# Design review: a minibinder against arsenate reductase

The binder covers a surface of arsenate reductase formed by an exposed helix and neighbouring loops rich in arginine and glutamate. It is a largely helical, 94-residue minibinder.

Target sequence: MADFTIYHNPRCTKSRETLALLEEHGVKPKVIEYLKTPPTAAQLKDIVAKLGIKPQDLVRKGEEIYKEKYAGKTLTDAQWIAALVKDPILIERPIVISGKRAILGRPPESVEALLR

Starting binder: DEDSAERFIYRLFGDDGDEEDFDRNFIRIFGDYPIYFYRRYLARGRYSRRYIVRRYRRYLRRNARRLRMTAEDIEDDVELLEAFLRVRERRRRR

The predicted pose of the binder on its target:
Amino acid sequence: MADFTIYHNPRCTKSRETLALLEEHGVKPKVIEYLKTPPTAAQLKDIVAKLGIKPQDLVRKGEEIYKEKYAGKTLTDAQWIAALVKDPILIERPIVISGKRAILGRPPESVEALLR
Amino acid sequence: DEDSAERFIYRLFGDDGDEEDFDRNFIRIFGDYPIYFYRRYLARGRYSRRYIVRRYRRYLRRNARRLRMTAEDIEDDVELLEAFLRVRERRRRR
Repeated sequence: MADFTIYHNPRCTKSRETLALLEEHGVKPKVIEYLKTPPTAAQLKDIVAKLGIKPQDLVRKGEEIYKEKYAGKTLTDAQWIAALVKDPILIERPIVISGKRAILGRPPESVEALLR
Repeated sequence: DEDSAERFIYRLFGDDGDEEDFDRNFIRIFGDYPIYFYRRYLARGRYSRRYIVRRYRRYLRRNARRLRMTAEDIEDDVELLEAFLRVRERRRRR
């Protein structure tokens, strides 16, 4: 049985729903509150690789800090990783990791794919 | 989406919670920032679910900056309120 990790924001509805879904299926994930313990650049590179997306696709564009610092700019993948490290509020959540796979819990049911 | 929200609500209340559990647990589920909304629209049982949802969305939009909510955050919270109201309505019929 694979170990699970969730990058979690307890004030985020989808993050809470996803954690509850995992627990309903008997999974006790390692919970990382990424706003308190921000991921490193290496961790974010690993996350986006497992998600199969570009770093820019992990960015929450509705955040005020995005509009203030990043909107209208063309950044490289490395620069986006640096931005997410510097401003972790920008990180889309929740992120569920199981071994070599990761899924965003949006919608929360998507993470059921990791349970099989 | 709404199936996950209902499961979340049920995990907090269990199957057999009474009316007092729903009122008390509203703050647990939604935090204390919508307490005046709760008292105005939810603590009295005279409004339709559709009306409550519309008022809640408007309340969140008007307070979005203060609450640090994006448009997506607002819709996620609204979906959770819809689930809460469905579970509460189901239990009141028993």

All structures are computed, and each shift in binding reflects how a prediction model rates the interface, not a measurement. Each mutant is made from the incumbent, the best design so far.

## 1. T70K and D77N

The binder's loop residue Thr70 rests against target Gly62 and Glu63, while Asp77, in helix 5, hydrogen-bonds to target Thr13. The mutant ranks far worse and has no reliable placement. A bulky lysine or the lost negative charge may suit this arginine-rich region poorly.

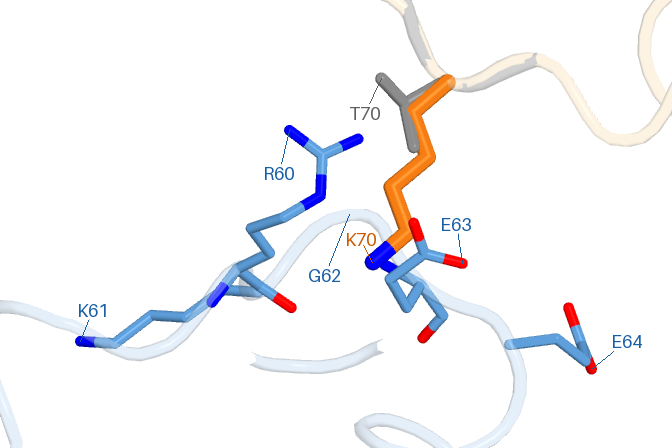
T70K overlaid on the incumbent's pose near target Gly62 and Glu63, with the old side chain gray, the new one orange and target residues blue. Each close-up shows one of several predicted models, with close polar atoms joined by dashes; the text goes by what most predictions agree on, which may be fewer bonds.

## 2. R7H and E72F

Binder Arg7, in helix 1, forms a salt bridge with target Glu112; Glu72, in helix 5, pairs with target Arg106 but lies near Glu92. Predicted affinity is much lower, and the binding geometry is uncertain. Giving up two charge pairs plausibly outweighs any relief of repulsion.

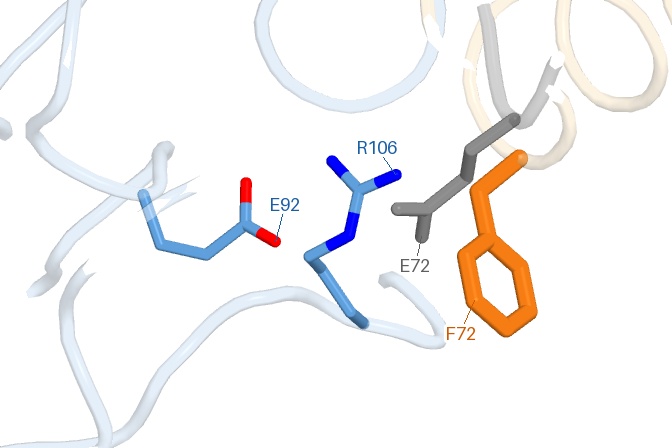
E72F overlaid on the incumbent's pose beside target Glu92 and Arg106.

## 3. I29F and T70N

Binder Ile29, in helix 2, makes a backbone hydrogen bond to target Arg16, and Thr70 touches target Gly62 and Glu63. The modelled interface improves, making this the incumbent.

Phe29 lies against target Arg16, Glu17 and Ala20, and Asn70 hydrogen-bonds to target Glu63. The pose shifts: binder Phe8 and Arg11 reach target Leu21, and that arginine also pairs with Glu112. Binder Ser4 loses its bond to target Glu109, and Phe8 leaves Arg16. Broader packing and the new polar contact may both contribute.

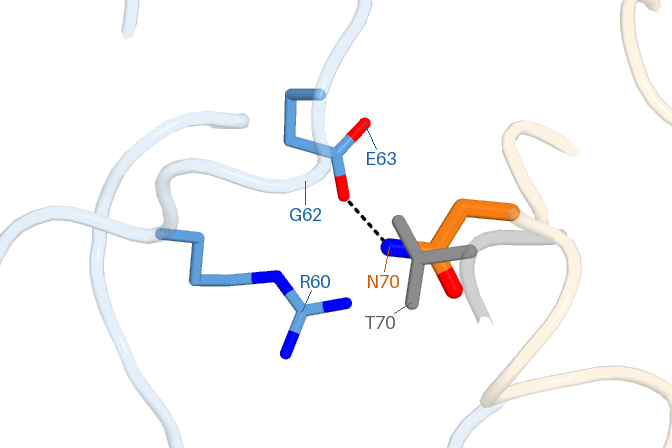
T70N beside target Arg60, Gly62 and Glu63.

## 4. L12F, M69K and D76F

Binder Leu12, in helix 1, contacts target Ala20 and Glu24; loop residue Met69 grazes target Arg11; and Asp76, in helix 5, pairs with target Lys14. Predicted binding is sharply reduced, with no dependable pose. Crowding, repulsion or the missing salt bridge could each be responsible.

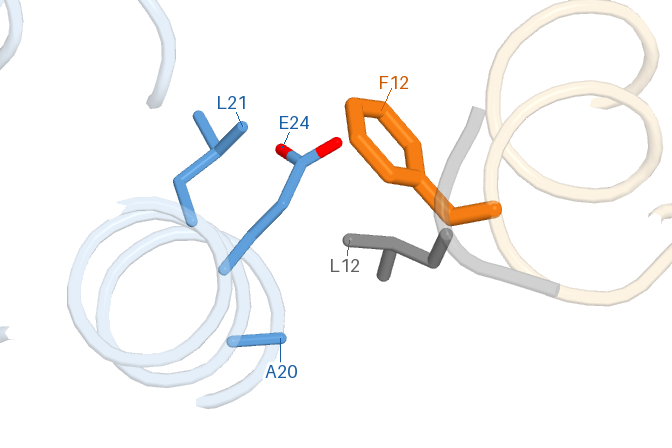
L12F overlaid on the incumbent's pose near target Ala20, Leu21 and Glu24.

## 5. F30E, Y33S and R66E

In a binder loop, Phe30 brushes target Arg16 and Tyr33 leans on target Arg11. Arg66, in helix 4, has no regular partner. This combination ranks far worse and cannot be placed reliably. Removing two aromatic rings may unsettle the loop, though no change is isolated.

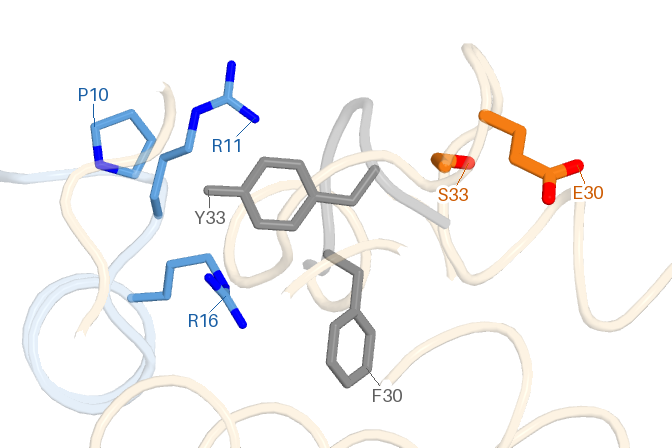
Y33S and F30E overlaid on the incumbent's pose near target Pro10, Arg11 and Arg16.

## 6. R11Q

The binder's Arg11, in helix 1, lies across target Leu21 and forms salt bridges with Glu24 and Glu112. Predicted affinity is lower. Glutamine only skims those residues, and binder Phe8 loses Leu21 too. The site appears to reward arginine's reach and positive charge.

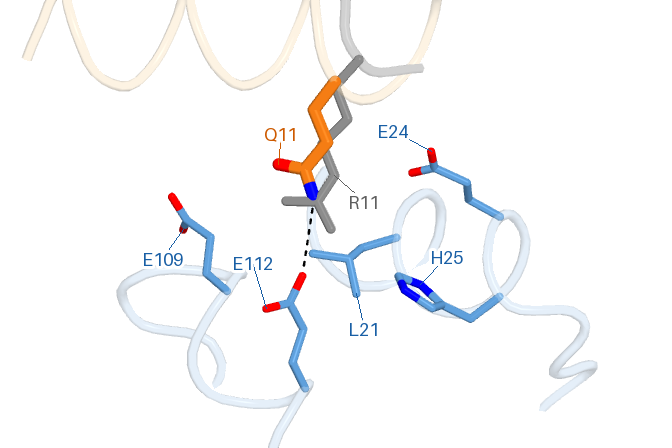
R11Q among target Leu21, Glu24 and Glu112.

## 7. R28H and N70G

Binder Arg28, in helix 2, makes no lasting target contact, whereas Asn70 hydrogen-bonds to target Glu63. The modelled interface deteriorates badly, leaving the pose unresolved. Glycine removes the amide and may loosen the loop, but an effect of R28H cannot be excluded.

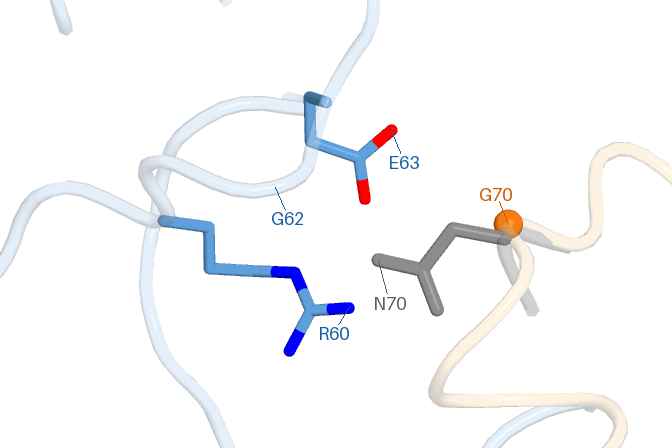
N70G near target Arg60, Gly62 and Glu63.

## 8. I35G and L67F

Binder Ile35, in helix 3, has no consistent target partner; Leu67, in helix 4, sits against target Arg11. Predicted binding is essentially unchanged, so the incumbent stays. Phe67 keeps that contact and Gly35 adds none, suggesting that both are tolerated.

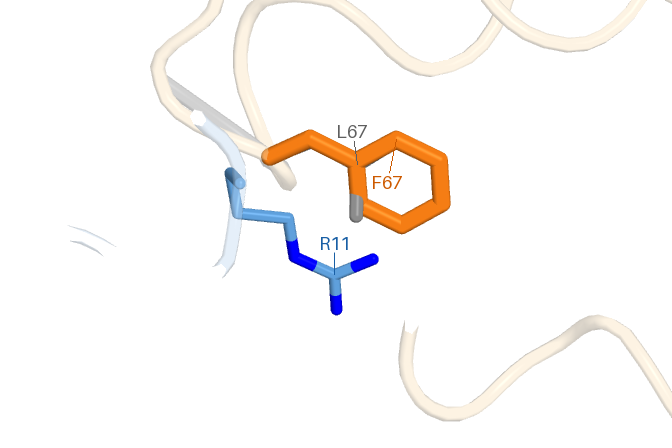
L67F beside target Arg11.

## 9. Y33S

Binder Tyr33, which leans on target Arg11, now changes alone. The mutant ranks worse. Serine hydrogen-bonds to the same arginine, but that apparently does not compensate for the broad surface of an aromatic ring.

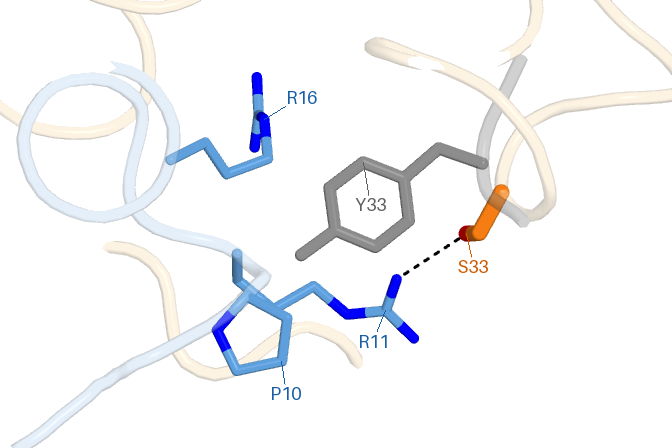
Y33S near target Pro10, Arg11 and Arg16.

## 10. L67D and D73A

Binder Leu67 touches target Arg11. Asp73, in helix 5, bridges target Arg60 and Arg93, close to the like-charged Glu63. Predicted affinity is far lower, and no trustworthy pose emerges. Losing two salt bridges is a plausible cause, as is losing leucine's packing.

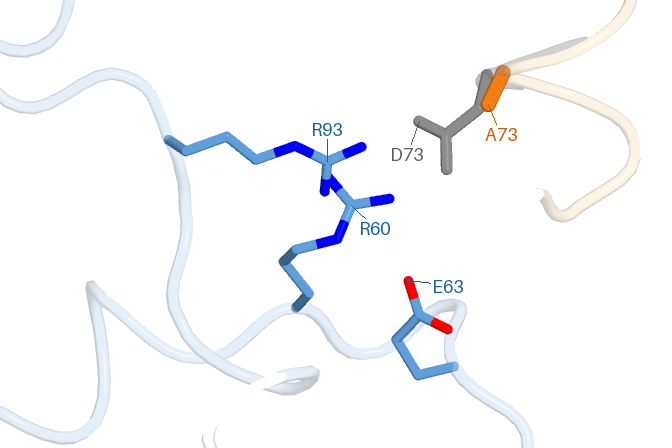
D73A among target Arg60, Glu63 and Arg93.

## 11. E72G

Binder Glu72 pairs with target Arg106. With glycine here, predicted binding is reduced. The position no longer holds a target contact, and binder Phe8 slips off target Leu21. The salt bridge probably matters, although glycine may also weaken helix 5.

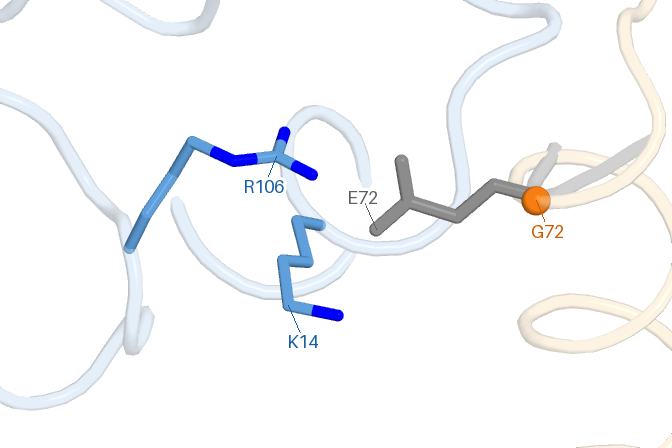
E72G near target Lys14 and Arg106.

## 12. F8Y and D77Q

Binder Phe8, in helix 1, covers target Glu17 and Leu21. Asp77 holds target Thr13 through backbone and side-chain hydrogen bonds and pairs with Arg16. The mutant ranks far worse, without a settled pose. Longer, neutral glutamine may disrupt that network, or tyrosine's hydroxyl may fit poorly.

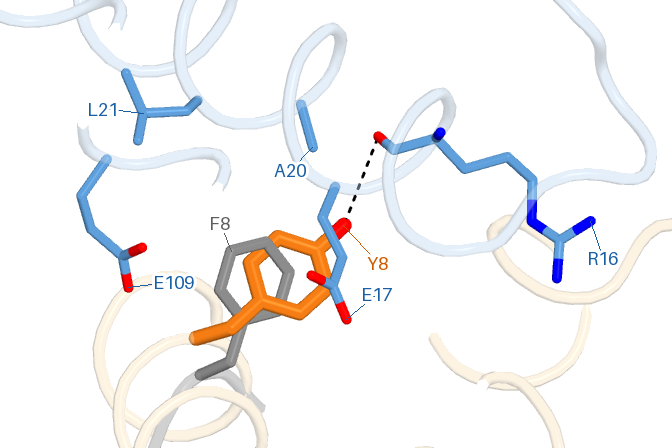
F8Y near target Glu17, Ala20 and Leu21.

## 13. F8Y, L12A and E72L

Binder Phe8 and Leu12 together contact target Glu17, Ala20, Leu21 and Glu24, while Glu72 pairs with target Arg106. The modelled interface deteriorates severely, and new contacts cannot be assigned. Thinner helix packing may compound the loss of a salt bridge.

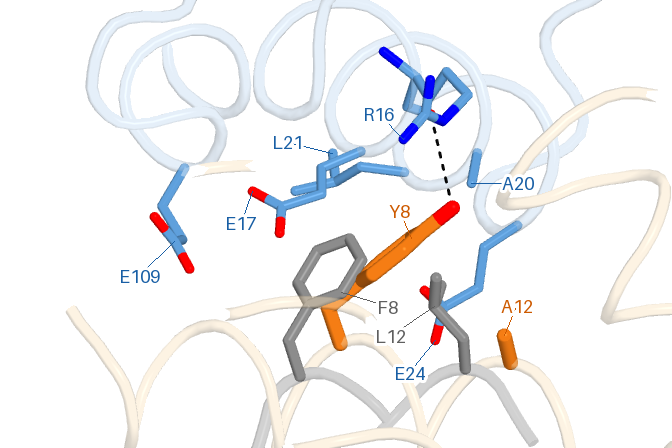
F8Y and L12A along target Glu17, Ala20, Leu21 and Glu24.

## 14. L67W

Binder Leu67 rests on target Arg11. Predicted affinity is higher with tryptophan, which is carried forward. Trp67 contacts the same arginine; elsewhere, binder Phe29 gains a backbone hydrogen bond to target Arg16, and Leu12 loses target Ala20. The larger, electron-rich indole may make a better cation–π partner than phenylalanine, which brings no gain alongside I35G.

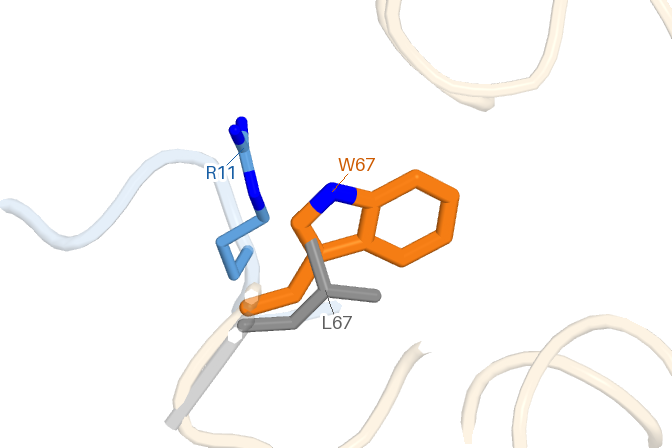
L67W beside target Arg11.

## 15. Y33Q, M69W and D77Q

Binder Tyr33 lies against target Arg11, which Met69 only brushes, and Asp77 engages target Thr13 and Arg16. Predicted binding is greatly reduced, with the placement uncertain. Both Tyr33's ring and Asp77's charge are plausible losses, and tryptophan could also crowd its loop.

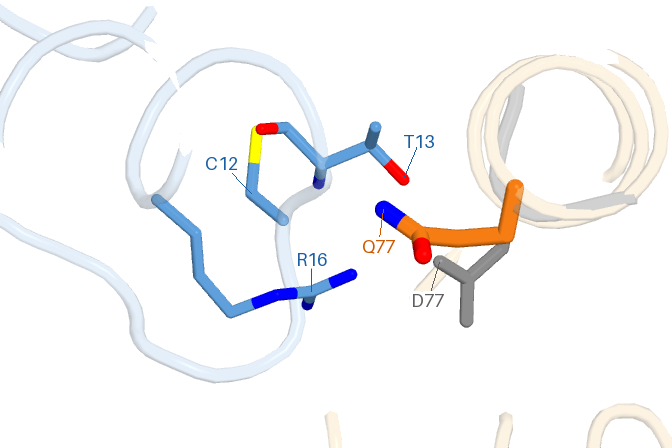
D77Q overlaid on the incumbent's pose near target Cys12, Thr13 and Arg16.

## 16. F8K and N70R

Binder Phe8 contacts target Glu17 and Leu21, and Asn70 now hydrogen-bonds to target Arg60 and Glu63. This pair ranks far worse and yields no reliable arrangement. Lysine probably sacrifices hydrophobic packing, while arginine may be repelled by target Arg60.

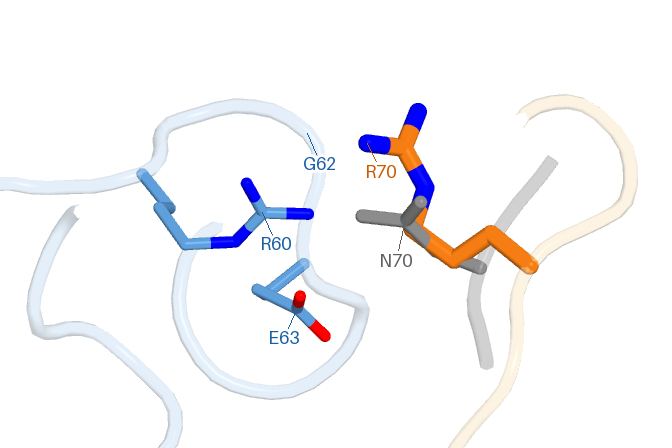
N70R near target Arg60, Gly62 and Glu63.

## 17. D3N and D21E

Binder Asp3 and Asp21, in helices 1 and 2, have no persistent target contacts. Predicted affinity is about the same, and neither change is kept. The replacements also stay unengaged, which likely explains the tie. Binder Leu12 regains target Ala20, while Phe29 loses its backbone bond to target Arg16.

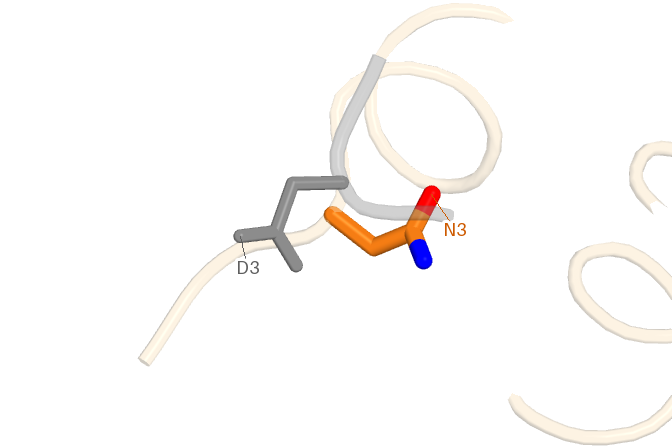
D3N, with no target residue close enough to draw.

## 18. I27L, G31P and L80M

Binder Ile27, in helix 2, lacks a steady partner; loop residue Gly31 grazes target Arg16; and Leu80, in helix 5, touches target Thr13. Predicted binding is improved, and all three changes are kept.

Leu27 remains unengaged, Pro31 presses against target Arg16, and Met80 spans target Thr13 and Glu17. Binder Asp32 gains a salt bridge with target Arg11 as Tyr33 leaves it, and Leu12 recovers target Ala20. Proline may reshape the loop while methionine adds reach, but their contributions cannot be separated.

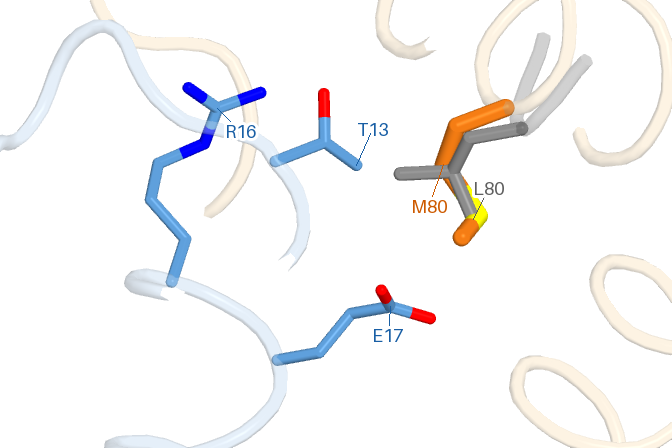
L80M near target Thr13, Arg16 and Glu17.

## What this target wants from a binder

Mutant 18 is the overall best, carrying I27L, I29F, G31P, L67W, T70N and L80M. It ranks far better than the start, and its interface is confidently predicted.

Final binder: DEDSAERFIYRLFGDDGDEEDFDRNFLRFFPDYPIYFYRRYLARGRYSRRYIVRRYRRYLRRNARRWRMNAEDIEDDVEMLEAFLRVRERRRRR

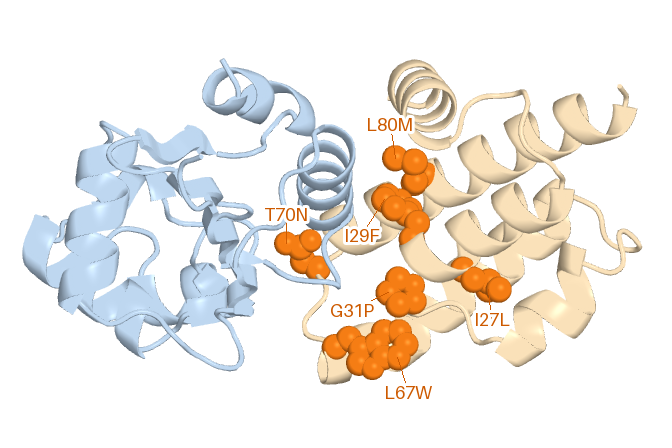
The final complex, with the target pale blue, the binder pale orange and side chains that differ from the start as orange spheres.

The predictions favor an acidic face on binder helix 5: Glu72 for target Arg106, Asp73 for target Arg60 and Arg93, Asp76 for target Lys14, and Asp77 for target Thr13 and Arg16. Only Glu72 is tested alone. Nearby, a small polar Asn70 appears to suit target Glu63.

Along the target helix, the favored design places hydrophobic Phe8, Leu12, Phe29, Pro31 and Met80, although the evidence comes from combined changes. Single changes support a long, positive side chain at binder position 11, reaching target Glu24 and Glu112, and tryptophan at position 67 against target Arg11, which binder Asp32 also engages.

The predictions disfavor removing these charge pairs, and shrinking binder Tyr33 where it covers target Arg11. Glycine or a long basic residue at binder position 70 is also best avoided, though each is tested only alongside another change.